# Editing a minibinder against a Paraeggerthella histidine kinase

The target is a histidine kinase from Paraeggerthella, possibly a single domain of it.

Target sequence: MALDNTELAKSGIDYVEAMERFGNNEDLYLRLAVKFLDDPHFSELQKAMDREDIEGSQREAHSLKGVAGNLSFKDLYRAACKMNEVLNASDMDAAWELMPDTQDAYDRVCDALRKIS

Starting binder: SKKLKKFNGDDDDEEDLIEYLYDEVDGFRYYKKMMLGEIYETLKALKDADDEDDKEDYIDLLRKLVRLLMNRAEEFVENMREGLEELERVRRR

The two are predicted to dock like this:
């Protein structure tokens, strides 16, 4: 099934970069990307922030950044980078201010992945 | 994809380069984890397969996964080498 680059871009998926990174193997990319629906790092980030656990929040934001970057989830990657930056400065208030945008980027990716899974 | 930027001797250049190197390490670490996971699962499928056509498909996939990992590892090494050369240049200032 061919994917629409415009619709994926609205969901925050850089499909051109993904194909470059995964050797133009669409089936491999989609299988890896769909596994992100089971990735715990966003929910664990929320839990750590709820506990005021700065160190745990830093780890989860860092992991989310890594996974999103390698799967070319460009909007989630950028949101996770900002989150990681403020958490590295131990600024939990700034992290909470960034959470709506991070949640939106996460939800858009997950919604797109559910439609193709 | 993030590329090494040209640095002009700004006071923040060393710190920026170190962050770039951290990002390269992390990017490769997560890519390697994904590829090794797929390789491991594909090896399990190959071991369990009875159909010779299925076995050949799994072997072909393994070749592709190994090539992708090799290509990313080569990119990682080159990016680290270039970044370290730039870091040395900035530090000599």
């Amino acid at each position: 099934m061919a994917l629409d680059n415009t619709e994926l871009a609205k969901s925050g998926i850089d499909y051109v970069e993904a194909m470059e990174r995964f050797g133009n193997n669409e089936d491999l990319y989609l299988r890896l990307a769909v596994k992100f629906l089971d990735d715990p790092h966003f929910s664990e980030l929320q839990k750590a922030m709820d506990r005021e656990d700065i160190e745990g929040s830093q780890r989860e934001a860092h992991s989310l950044k890594g996974v999103a970057g390698n799967l070319s989830f460009k909007d989630l990657y950028r949101a996770a980078c900002k989150m990681n930056e403020v958490l590295n400065a131990s600024d939990m208030d700034a992290a909470w201010e960034l959470m709506p945008d991070t949640q939106d980027a996460y939800d858009r990716v997950c919604d797109a992945l559910r439609k193709i899974s | 994809s993030k590329k090494l930027k040209k640095f002009n001797g700004d006071d923040d250049d060393e710190e920026d380069l170190i962050e770039y190197l951290y990002d390269e390490v992390d990017g490769f670490r997560y890519y390697k984890k994904m590829m090794l996971g797929e390789i491991y699962e594909t090896l399990k499928a190959l071991k369990d397969a009875d159909d010779e056509d299925d076995k050949e498909d799994y072997i072909d996939l393994l070749r592709k996964l190994v090539r992708l990992l090799m290509n990313r590892a080569e990119e990682f090494v080159e990016n680290m080498r270039e970044g370290l050369e730039e870091l040395e240049r900035v530090r000599r200032r």

All structures and binding changes here are computed from modelled interfaces, and none is measured.

## The two binder helices

Y30L on the binder is predicted to improve binding over the starting sequence. The tyrosine, on the first helix, lies against the target's S63 and G66 and hydrogen-bonds to S63. Leucine keeps only the G66 contact, and the binder's M34 also loses touch with the target's F22. Glycine leaves backbone exposed, and a compact aliphatic group probably fits against it better than a ring. This design becomes the parent sequence, the best so far and the base for further edits.

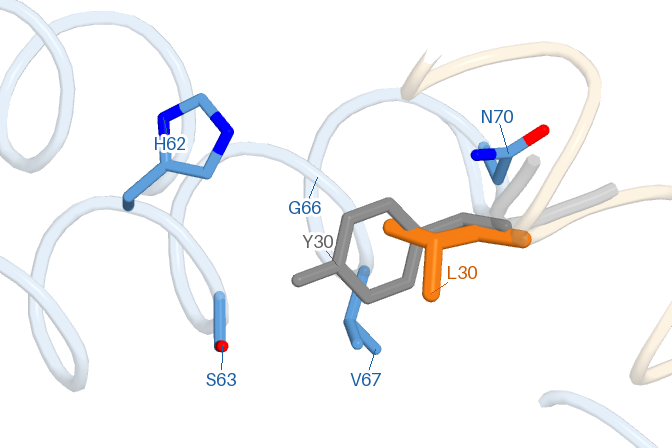
Y30L beside target residues S63, G66 and V67, with the old side chain in gray, the new one in orange and the target in blue. Here and below, any dashes link polar atoms that lie close in one sampled model; only those that persist from model to model count as bonds in the text.

D23S+L65M appears to impair binding severely in the model. On the first helix, D23 forms a salt bridge with the target's K65, which serine only grazes. On the second, methionine rests against the target's L28 just as leucine does. The lost charge pair is the likelier cause, but the edits come together, so the parent sequence stays without either being individually to blame.

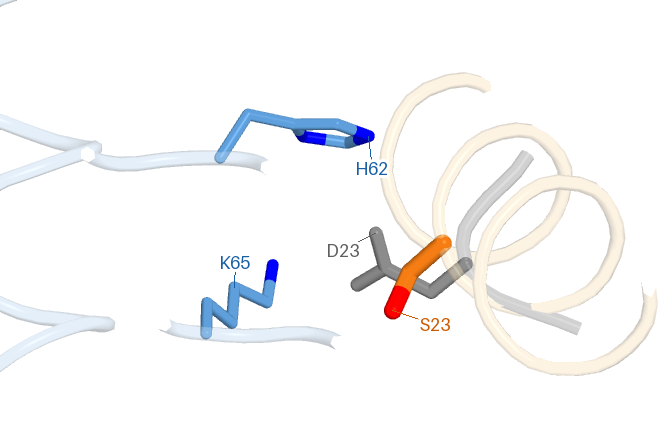
D23S with the target's H62 and K65.

E41R+L68I is predicted to strengthen binding. On the second helix, isoleucine preserves the contact with the target's F22 and extends it to G23. On the first, E41 has no stable partner in the parent sequence, while arginine lies along the target's R31 despite their shared positive charge. The binder's L30 also gains contact with the target's V67, and its M35 with the target's L28. Fuller nonpolar packing may explain the gain, though neither edit can claim it alone. Both are carried forward.

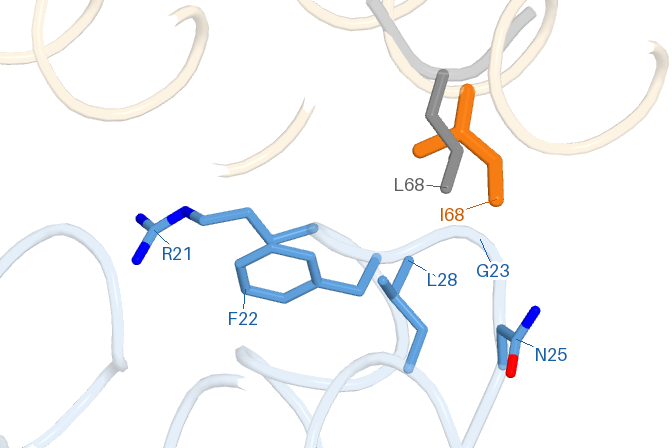
L68I near the target's F22, G23 and L28.

## Along the first helix

L30H sends predicted binding sharply down from the parent sequence. Leucine covers the target's G66 and V67; histidine keeps V67 and hydrogen-bonds to the target's N70, but leaves G66. As with tyrosine, a hydrogen bond from a ring seems a poor exchange for aliphatic packing. Leucine stays.

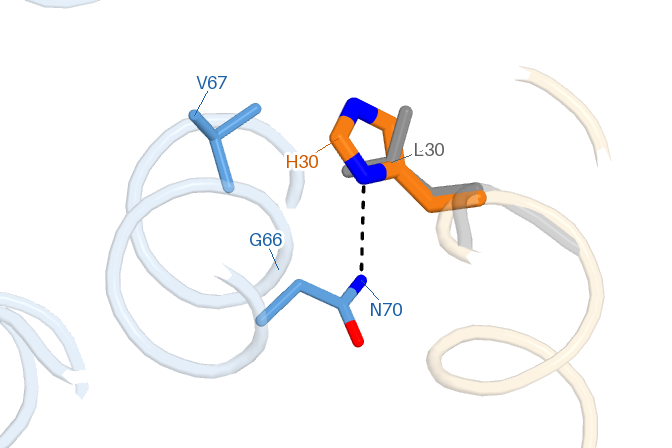
L30H with the target's G66, V67 and N70.

E19Y appears to have essentially no effect on modelled binding. The glutamate only brushes the target's K65 and N84, and tyrosine finds no lasting partner, so there is little to lose and nothing gained. The edit is not kept.

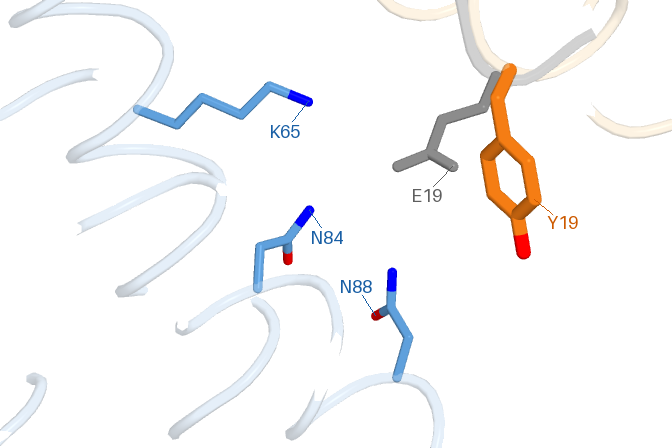
E19Y near the target's K65, N84 and N88.

E19H is predicted to leave binding about the same. Histidine also gives up the glutamate's glancing contacts without making its own, suggesting that this position lies at the margin of the site. The parent sequence stands.

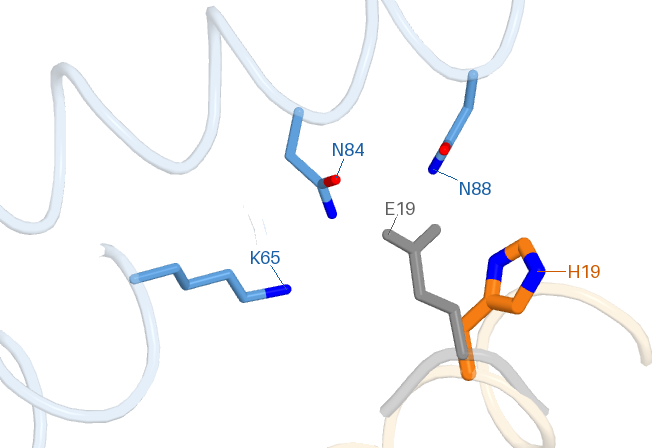
E19H alongside the target's K65, N84 and N88.

## The nonpolar patch and its rim

With M35E+E38W+I68D, predicted binding falls steeply. In the parent sequence, M35 covers the target's F22 and L28, and I68 meets its F22 and G23. The binder's E38 lies across the target's L28 and L32 while forming salt bridges with R31 and K35. The variant cannot be placed reliably, so its contacts are unknown. Putting carboxylates against a greasy surface while removing the one that pairs with the basic rim is plausibly costly on both fronts. All are discarded.

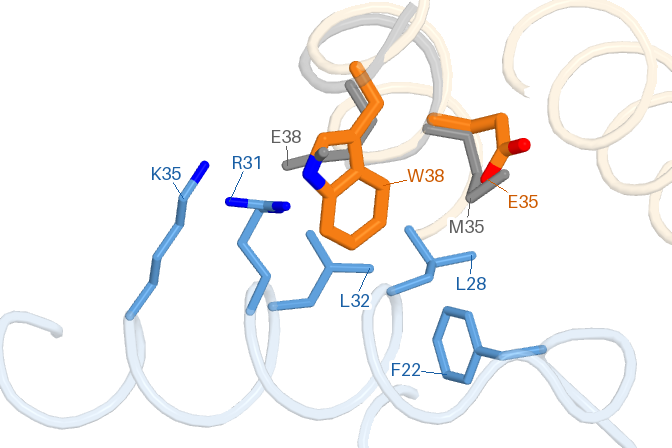
E38W and M35E, laid onto the parent sequence's pose, with the target's F22, L28, R31, L32 and K35.

K3S+I68Y appears to weaken modelled binding greatly. K3, in a binder loop, merely skims the target's Y77, and serine makes no steady contact. Tyrosine at 68 reaches the target's G23, N25 and L28 but abandons F22. I suspect the ring is too bulky for the spot that leucine and isoleucine occupy, although this pair does not isolate it. Neither edit is kept.

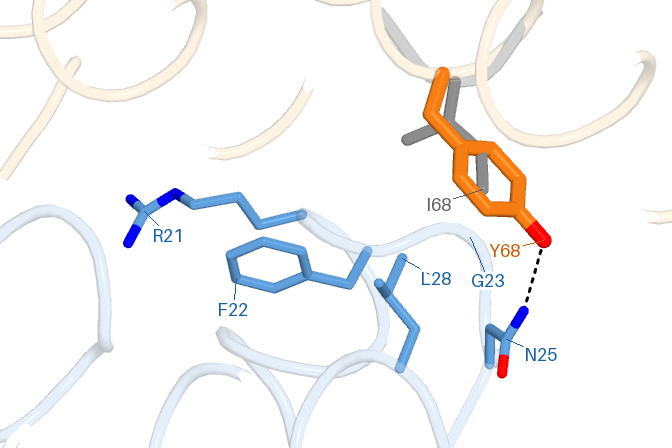
I68Y among the target's F22, G23, N25 and L28.

M34E+E38Q is predicted to weaken binding substantially. The binder's M34 normally nestles among the target's L32, N70 and L71. Glutamate would bring charge into that largely nonpolar spot, while glutamine at 38 cannot form salt bridges with the target's R31 and K35. No trustworthy pose emerges, so this explanation rests on the old contacts. The parent sequence is retained.

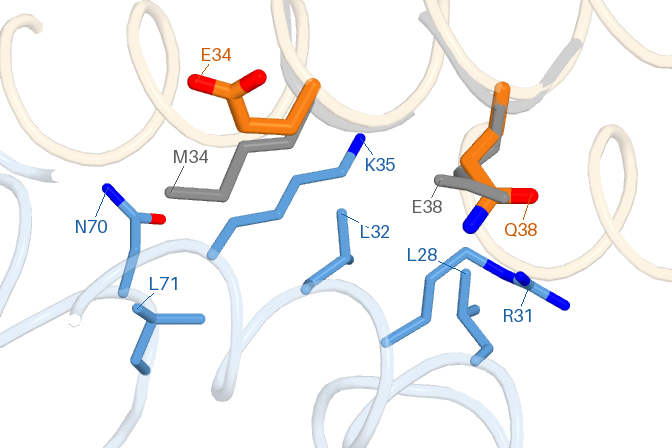
E38Q and M34E, superposed on the parent sequence's pose, near the target's R31, L32, K35 and L71.

M34Q alone takes predicted binding far below the parent sequence. Glutamine still touches the target's L32 but loses N70 and L71. It is about as long as methionine, so the problem is probably its polar amide, which is costly to bury beside leucines. Methionine stays.

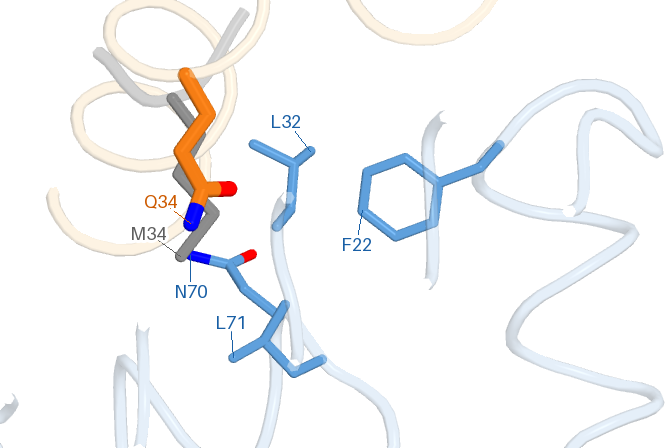
M34Q with the target's L32, N70 and L71.

## Around the target's H62, G66 and Y77

E19W+D26N+G27H appears to impair binding in the model. Tryptophan trades the glutamate's faint contacts for the target's N88. Asparagine retains the aspartate's hydrogen bond to the target's H62 and also engages its backbone. Histidine keeps the glycine's backbone hydrogen bond to the target's N70 and adds contact with G66 and Y77. Meanwhile, the binder's L30 loses the target's V67. These mostly richer contacts do not readily explain the decline, though a side chain at 27 might crowd the helix. The edits are dropped.

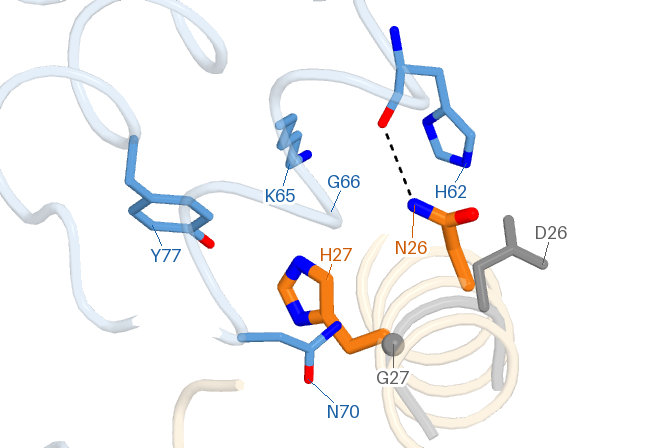
G27H and D26N near the target's H62, G66, N70 and Y77.

D26E+M34Y is predicted to weaken binding considerably. The longer acid at 26 touches the target's H62 but loses the hydrogen bond. Tyrosine at 34 keeps the target's L32 and L71 but not N70, and the binder's M35 comes off the target's F22. New hydrogen bonds from the binder's E19 and D23 do not rescue it. A rigid ring may fit less well than flexible methionine, but either edit could contribute, and neither is kept.

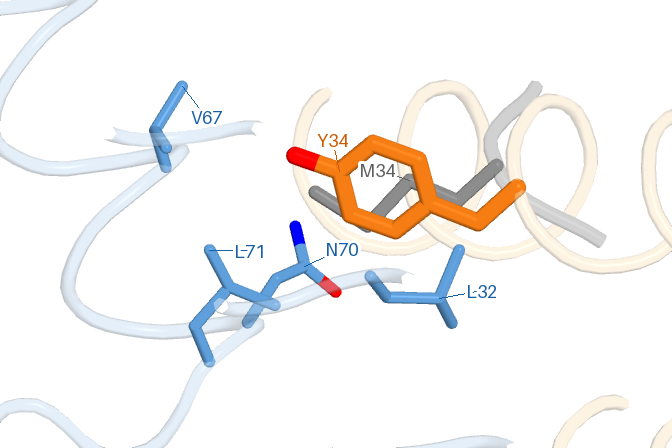
M34Y with the target's L32, N70 and L71.

K3R leaves predicted binding level with the parent sequence. Arginine preserves the charge and, like lysine, only skims the target's Y77. With so little changed, the lysine remains.

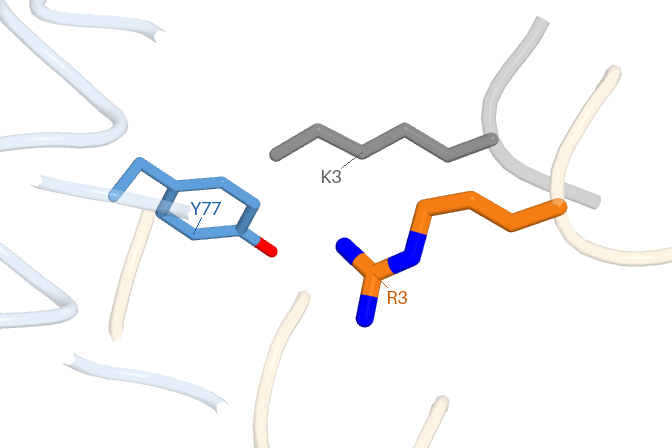
K3R beside the target's Y77.

L30F appears to damage modelled binding badly. Phenylalanine lies on the target's S63 and G66, much as the original tyrosine does, but misses V67, and the binder's M34 loses the target's L32. Since phenylalanine is nonpolar, shape seems to matter here: every ring tried fares worse than leucine, which is retained.

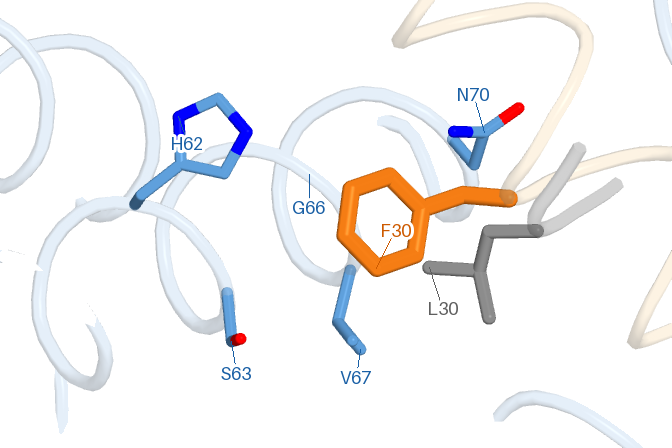
L30F against the target's S63, G66 and V67.

## The edges of the site

E38V is predicted to weaken binding by a wide margin. Valine still touches the target's L28 and L32 but cannot pair with R31 and K35. The binder shifts, and its R41 leaves the target's R31. This single edit suggests that nonpolar contact is not enough at 38, consistent with the losses in the designs carrying tryptophan or glutamine there. The glutamate stays.

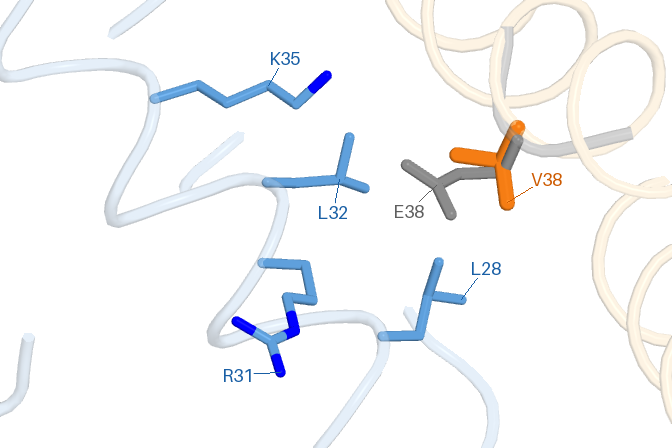
E38V with the target's L28, R31, L32 and K35.

K3V appears to make no real difference to modelled binding. Valine loses the lysine's faint touch on the target's Y77, so neither that contact nor the charge seems important. The parent sequence is unchanged.

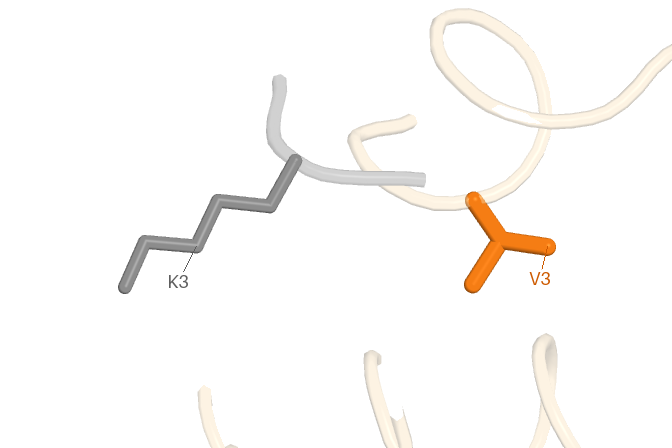
K3V, with the old binder laid onto the new pose and no target residue close enough to draw.

Y22R+L61E+M70E is predicted to strengthen binding. None of the original side chains has a steady target contact, and the new ones at 22 and 70 have none either. Glutamate at 61, on the second helix, forms a salt bridge with the target's R31. That is the most evident explanation, though indirect effects of the other edits cannot be excluded. All three are kept.

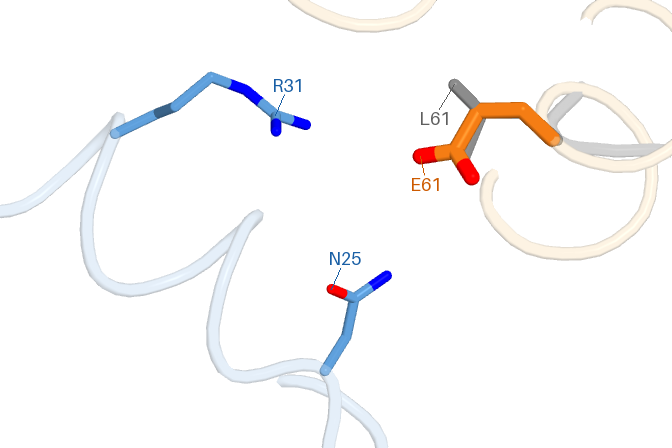
L61E near the target's N25 and R31.

## The whole interface

The best design carries Y22R+Y30L+E41R+L61E+L68I+M70E. Its predicted binding is far better than the starting binder's, and its interface is modelled with confidence.

Final binder: SKKLKKFNGDDDDEEDLIEYLRDEVDGFRLYKKMMLGEIYRTLKALKDADDEDDKEDYIDELRKLVRILENRAEEFVENMREGLEELERVRRR

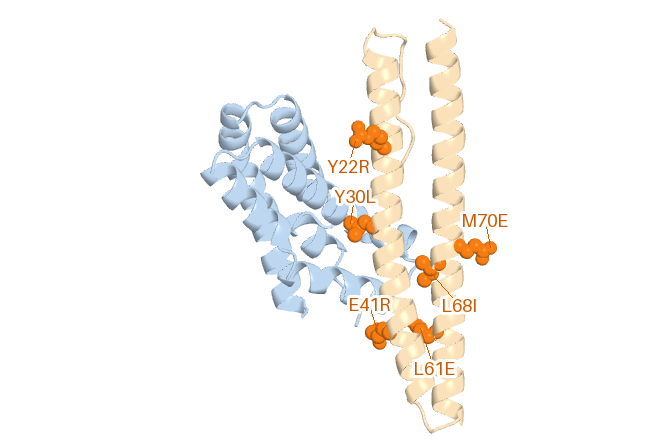
The final complex, with the target in pale blue, the binder in pale orange and side chains that differ from the start as orange spheres.

The predictions favor a nonpolar center of moderately sized side chains. The binder's L30 covers the target's G66 and V67, and its M34 fits among L32, N70 and L71. Its M35, L65 and I68 share the target's F22 and L28 patch, while its Y31 lies against the target's R21 and F22 and hydrogen-bonds to the R21 backbone. Y31 is never varied, so its importance is untested.

Around that center, the predictions favor acids facing the target's basic residues: E38 toward R31 and K35 most clearly, and, on evidence from combined edits, D23 toward K65 and E61 toward R31. The best design also keeps D26 hydrogen-bonded to the target's H62, and the G27 backbone to its N70. Like charges are tolerated where the binder's R41 and R72 approach the target's R31 and R21, and binder positions 3 and 19 matter little in the single edits tried.

On these predictions, avoid rings at binder position 30, polar side chains at 34 and loss of the acid at 38. Combined edits also argue, less firmly, against rings at 34 or 68 and acids at 35 or 68. Extra contacts alone do not ensure better predicted binding.